Interviewer: The target is a nucleotidyltransferase from Alphaproteobacteria.

Target sequence: MEKIFWKDSFLALGQAIQRLHEVIERSKVDKNDYVLDASVKRFEFVIELFWKTLKKILKHEKIESNTPKDVLSKAFQFSLIDDEKMWLGMLDDRNNTSHVYKYEDAKQVFENIKLYLPILEKTYNKLEKKYFG

Starting binder: SELEEAREYIELKIEEVSYHIVLLKLDLKDDDDEFSEEDKEEMRRMVKEYKELREELKKLLKEVEEAMKKQ

Here is the predicted structure of the unmutated complex.
Amino acid sequence: MEKIFWKDSFLALGQAIQRLHEVIERSKVDKNDYVLDASVKRFEFVIELFWKTLKKILKHEKIESNTPKDVLSKAFQFSLIDDEKMWLGMLDDRNNTSHVYKYEDAKQVFENIKLYLPILEKTYNKLEKKYFG
Amino acid sequence: SELEEAREYIELKIEEVSYHIVLLKLDLKDDDDEFSEEDKEEMRRMVKEYKELREELKKLLKEVEEAMKKQ
């Protein structure tokens, strides 16, 4: 019986999502450039860690995957995530934040993150119950 | 204040460095044959360097926090 070798990745993901949750809650009462920057940076890390964790889960299920897009597509096919288009949109936003931005573009990504966060939390909880519950 | 803003950005940098460490450690732990031994040795060196940077940032953070107490 294989041991759960991706547990550390999954725990790190949970902590990252909690950090993102915290700065989004702060944004409701404190609107400054730091909150914007922290939200974007924490989102970038959450998305990076999420697709890498999904890749490890897929490997546990004997499914090989390569690129982040490939991982998300296969994760959707195996019902690990819902709404493939939404998750590909998250990946696009992550990629855009890693480049030189106009302030308006960063603000738009921040607004999108507020919509993504509940989906990230819901998906994390679903995976937790499925594999650790 | 300027000191509080500095503290917040130092904390964010510490968090970013910690993310790099987490990602490198997860890659090192994976039994995937994606990485050569030379790649893994470089990753271990990078982890050590990032950990050293993180300690320097924590020291700087402490200095800023002490300066804030004098305001």

Designer: All structures and binding effects here come from computational prediction, not laboratory measurement.

Interviewer: The first variant is Y9W/L12E/Y19V. Binder Tyr9 and Leu12 lie against target Tyr34 and Asp37, Leu12 also meets Ala38 and Lys41, and binder Tyr19 rests on target Arg42 and Phe45. How does recognition change?

Designer: It is predicted to worsen greatly, so the starting design remains our template. No reliable bound arrangement emerges. Putting Glu12 near target Asp37 may cause repulsion, but the replacements can't be judged separately.

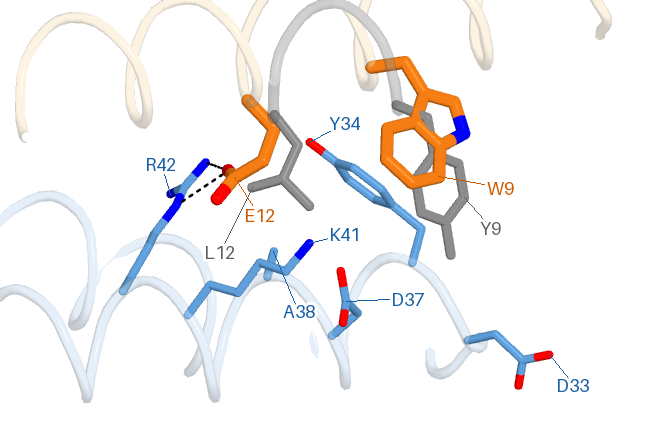
L12E and Y9W near target Tyr34, Asp37 and Lys41, with old side chains gray, new ones orange and target residues blue. Here and below, any dashes link polar atoms that lie close in one sampled model; the text counts only contacts that most of the models share.

Interviewer: In E8Y/Y9N/V22W, binder Glu8 starts out salt-bridged to target Arg26, Tyr9 hydrogen-bonded to target Asp37, and Val22 against target Phe45. Is complex formation favoured or disfavoured?

Designer: Strongly disfavoured, in the prediction. Trp22 reaches target Ala12 and Gln15 as well as Phe45, but Tyr8 loses the salt bridge and Asn9 makes no lasting contact. Those losses plausibly outweigh the added surface.

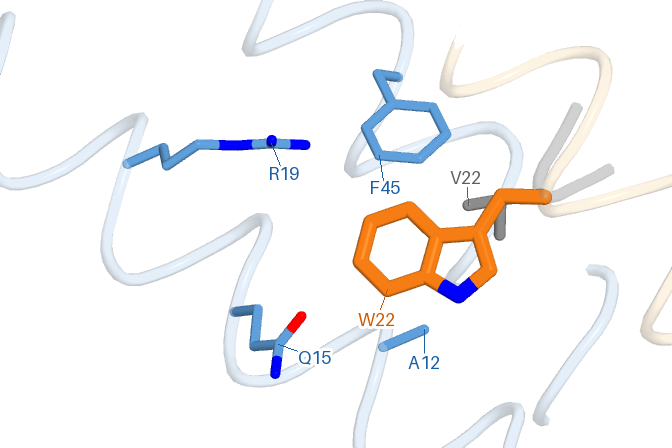
V22W beside target Ala12, Gln15 and Phe45.

Interviewer: Y19N on its own removes the binder ring lying against target Arg42 and Phe45. Would binding be unaffected?

Designer: No, predicted binding rises, and this becomes the template. Asn19 touches only Phe45, so added contact isn't the explanation. A small polar side chain may simply fit this spot more comfortably.

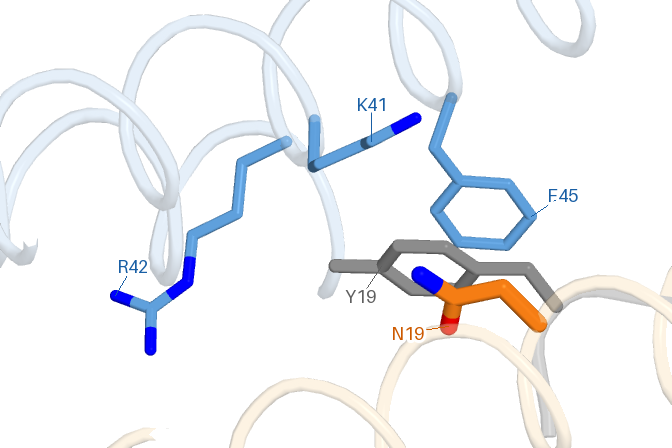
Y19N with target Lys41, Arg42 and Phe45.

Interviewer: Binder Glu15 pairs with target Arg19 and Arg42, Glu16 touches target Lys41, and Asp27 pairs with target Lys52. If E15A/E16R/D27Y were built, would it beat the template?

Designer: Probably not; it is expected to fall far short, with no convincing placement on the target. Stripping acids from a positive surface while adding arginine probably spoils the charge match.

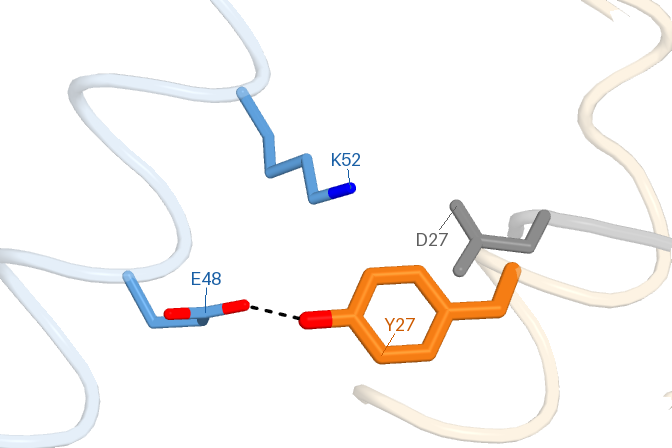
D27Y near target Glu48 and Lys52.

Interviewer: Binder Asp30, Asp32 and Glu34 form salt bridges with target Lys56, Lys59 and Lys55, respectively. What does D30E/D32A/E34Y do to recognition?

Designer: Predicted recognition improves, and all three replacements enter the template. Glu30 keeps the Lys56 bridge, touches target Phe5 and Trp6, and hydrogen-bonds to Ser9 and the backbone of Asp8 and Ser9, despite Asp8's nearby negative charge. Ala32 lets go, while binder Tyr34 leans on Lys59. Glutamate's longer reach may be what helps, though it isn't isolated here.

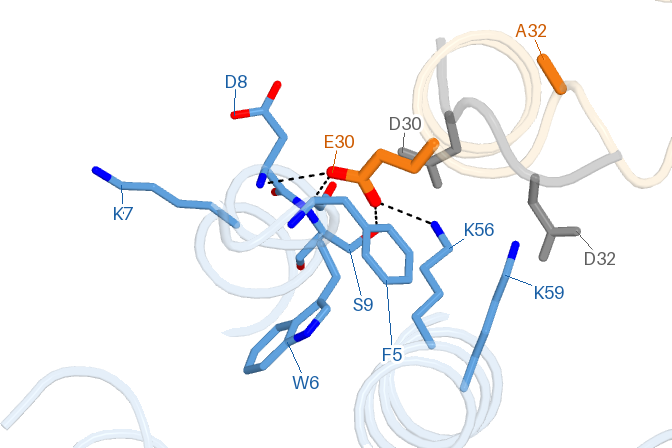
D30E and D32A with target Phe5, Trp6, Asp8, Ser9, Lys56 and Lys59.

Interviewer: E15P/L26K/E30I alters that Glu30, the arginine-pairing Glu15, and binder Leu26, which sits against target Asp8 and Ser9. Does it favour the complex?

Designer: It is predicted to disfavour it heavily, and the binder's position becomes uncertain. Proline can disrupt the first helix, and isoleucine cannot make glutamate's side-chain hydrogen bonds; either might contribute.

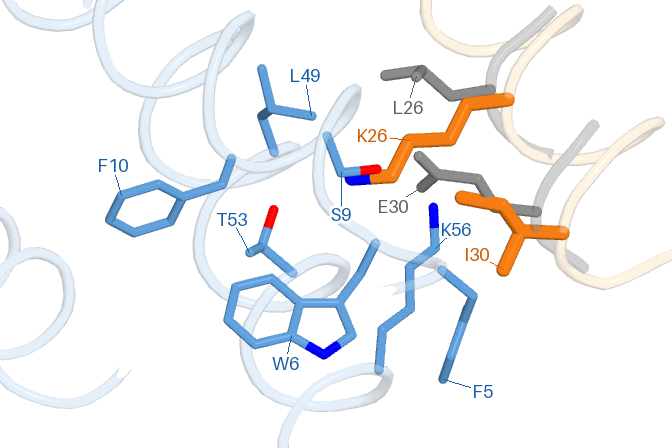
E30I and L26K laid onto the earlier design's pose, near target Phe5, Trp6, Ser9, Leu49 and Lys56.

Interviewer: Binder Asp31 forms a salt bridge with target Lys56. Is it true that D31T leaves binding unaffected?

Designer: Yes, essentially, as modelled, so the template keeps Asp31. Thr31 still touches Lys56, and binder Asp27 picks up a bridge to that lysine, which may compensate.

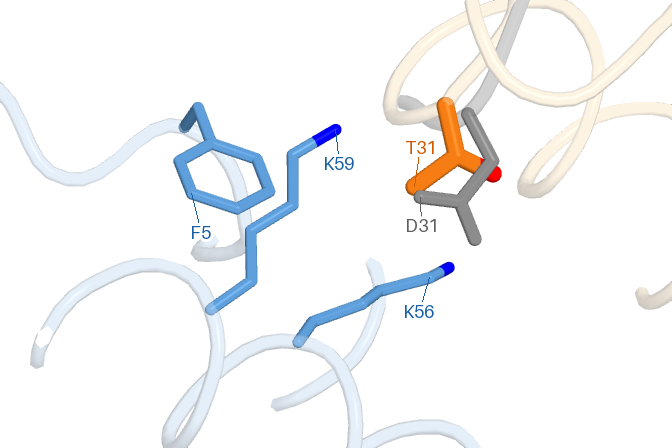
D31T beside target Phe5, Lys56 and Lys59.

Interviewer: L26V/K29R/E30P changes binder Leu26, by target Asp8 and Ser9; Lys29, paired with Asp8; and Glu30, bonded to Ser9 and Lys56. Would it outdo the template?

Designer: Probably not; predicted binding is weaker. Arg29 preserves the pairing and Val26 meets target Ser9, Lys52 and Lys56, but Pro30 has no stable partner. Farther away, binder Tyr9 loses its packing against target Tyr34 and Asp37. Losing Glu30's network is a plausible cause.

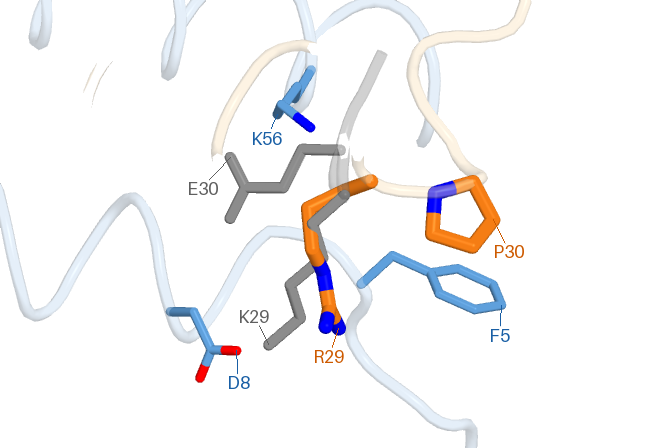
E30P and K29R near target Phe5, Asp8 and Lys56, with the old binder laid onto the new pose.

Interviewer: In E5T/E16L/E63V, binder Glu16 touches target Lys41, while Glu5 and Glu63 have no regular partners. How does recognition respond?

Designer: It improves in the prediction, making this the template. Leu16 still touches Lys41, and Thr5 and Val63 stay off the interface. Leucine may suit the lysine's hydrocarbon stem, but the contacts don't reveal which replacement matters.

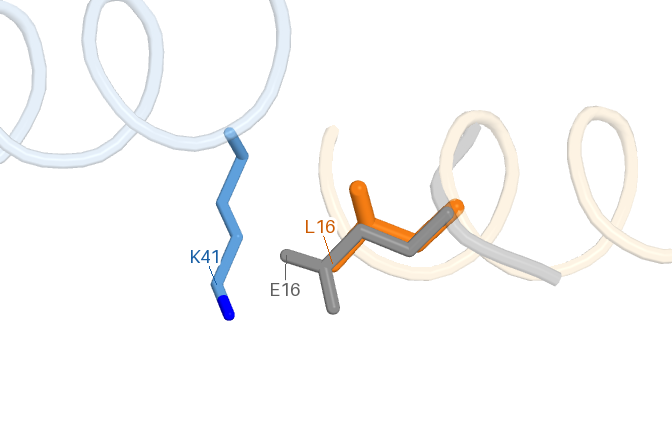
E16L next to target Lys41.

Interviewer: Binder Asp31 pairs with target Lys56, Asp33 has no consistent contact, and binder Tyr34 rests on target Lys59. Is complex formation favoured by D31T/D33E/Y34E?

Designer: It is predicted to be about unchanged, and the template stays. Thr31 touches Lys56 without a salt bridge, while Glu33 and Glu34 both pair with Lys59. These presumably exposed ion pairs may be worth little, since water competes for them.

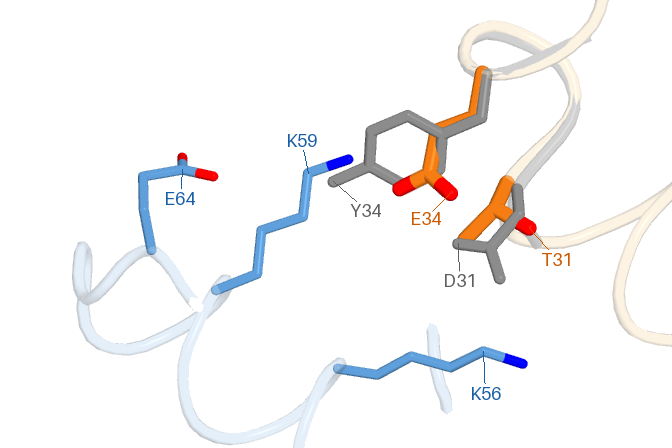
Y34E and D31T with target Lys56, Lys59 and Glu64.

Interviewer: K29E reverses the charge of the binder lysine paired with target Asp8. Would binding stay the same?

Designer: No, it is expected to drop, so Lys29 stays. Glu29 puts a negative charge close to Asp8, probably turning attraction into repulsion.

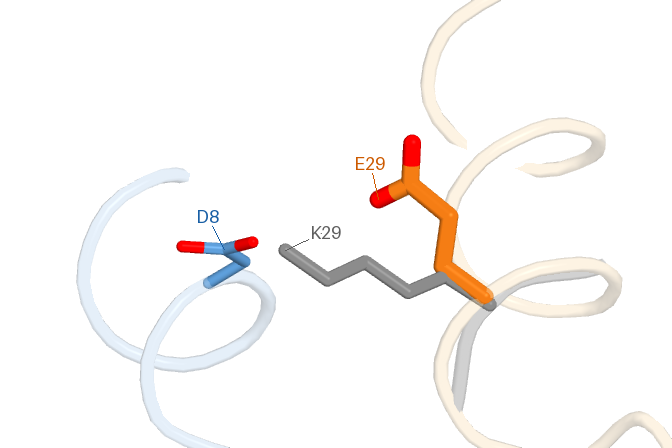
K29E facing target Asp8.

Interviewer: Glu38, in the binder's second helix, makes no sustained target contact. Would E38A beat the template?

Designer: Probably not; they are predicted to be even, and Glu38 stays. Ala38 doesn't engage the target either, which likely explains the tie.

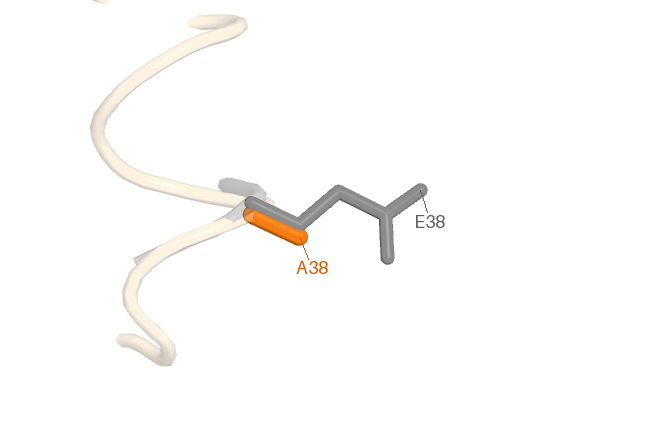
E38A, with no target residue close enough to draw.

Interviewer: Binder Asn19 lies against target Phe45. How does N19I alter recognition?

Designer: Computed recognition worsens sharply, so Asn19 is retained. Ile19 also touches Phe45, so the contacts don't account for it. With tyrosine also trailing asparagine, I infer that this position prefers something compact and polar, despite its aromatic neighbour.

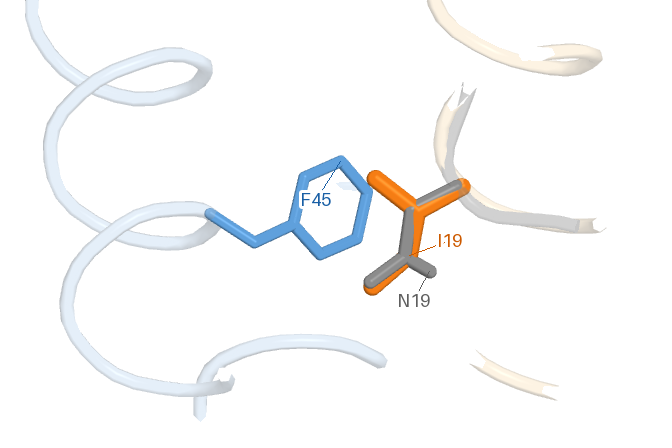
N19I against target Phe45.

Interviewer: Take Y34E alone, replacing the binder ring that leans on target Lys59. Is the complex favoured or disfavoured?

Designer: Neither, by prediction, and the template keeps its tyrosine. Glu34 and binder Asp33 both form salt bridges with Lys59. Ring packing and charge pairing seem interchangeable here.

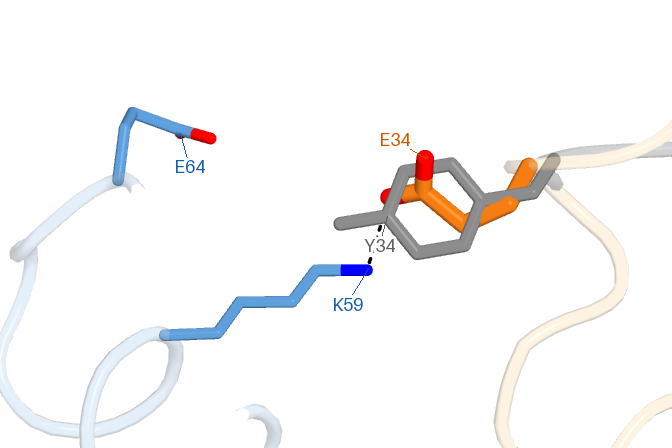
Y34E near target Lys59 and Glu64.

Interviewer: Binder Lys70, near the end of the second helix, has no steady partner on the target. Would K70A leave binding as it is?

Designer: Yes, predicted binding is essentially level, and we keep Lys70. Ala70 is likewise outside the interface, so it probably has little to influence.

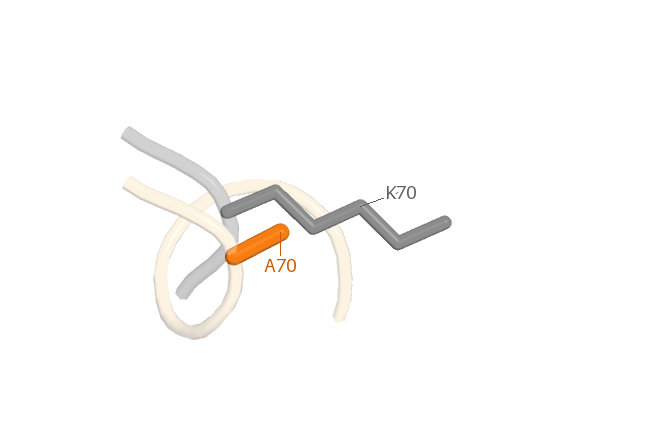
K70A, with no target residue within drawing range.

Interviewer: E15V replaces only the binder glutamate bridging target Arg19 and Arg42. Would that variant bind better?

Designer: Probably not; it falls short in the prediction, and Glu15 stays. Val15 holds on to neither arginine. This isolates the position and suggests that its negative charge matters.

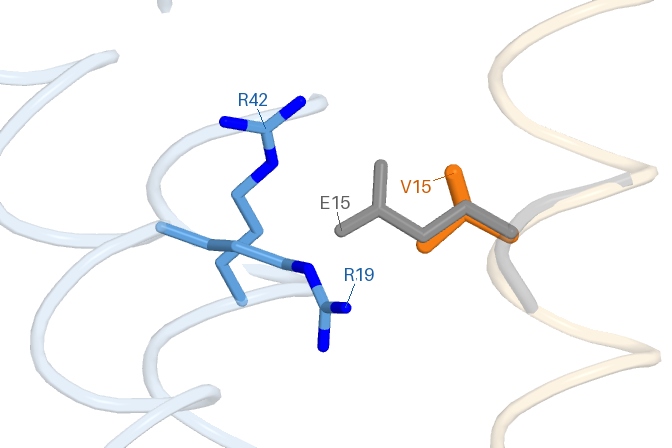
E15V by target Arg19 and Arg42.

Interviewer: Binder Leu12 nestles against target Tyr34, Asp37 and Ala38. What does L12K do to recognition?

Designer: It is predicted to worsen, so Leu12 stays. Lys12 gains a salt bridge to Asp37 but gives up leucine's packing, and binder Tyr9 loses its hydrogen bonds to target Tyr34 and Asp37. The new ion pair apparently can't replace that snug fit.

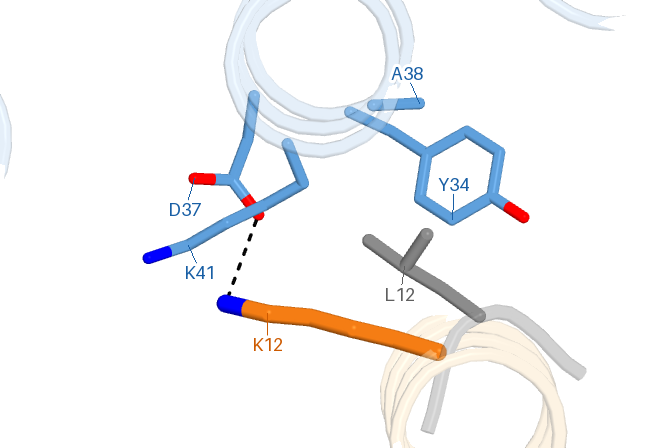
L12K among target Tyr34, Asp37, Ala38 and Lys41.

Interviewer: Which design is best overall?

Designer: The one carrying E5T/E16L/Y19N/D30E/D32A/E34Y/E63V. It has a confidently modelled interface and is predicted to bind far better than the start.

Final binder: SELETAREYIELKIELVSNHIVLLKLDLKEDADYFSEEDKEEMRRMVKEYKELREELKKLLKVVEEAMKKQ

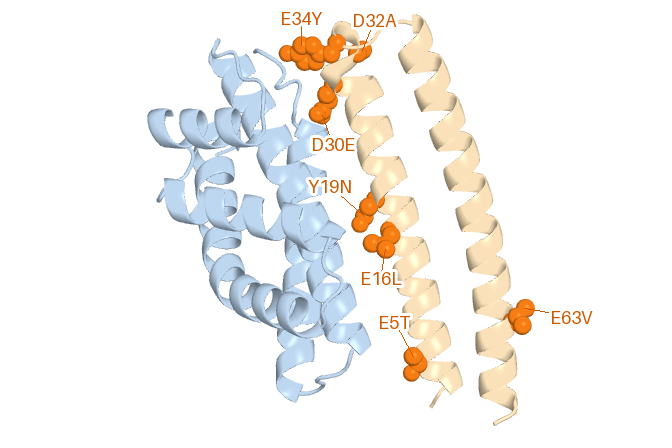
The final complex, with the target pale blue, the binder pale orange and side chains that differ from the start as orange spheres.

Interviewer: What does this target want from a binder?

Designer: The predictions favour one long helix with well-placed charges: an acid at binder position 15 for target Arg19 and Arg42, and a base at 29 for target Asp8. They favour leucine at 12 against target Tyr34 and Ala38, and compact, polar asparagine at 19 beside target Phe45.

Other binder positions rest on grouped replacements or contacts alone. Glu8 pairs with target Arg26, Tyr9 bonds to target Asp37, and Glu30 links target Ser9 and Lys56. Binder Leu16, Val22, Leu23 and Leu26 supply packing along target Lys41, Phe45, Leu49 and Ser9. Binder positions 31, 34, 38 and 70 tolerate the alternatives tried.

The predictions argue against lysine at 12, valine at 15, isoleucine at 19 and an acid at 29, and, less directly, against proline in the binding helix.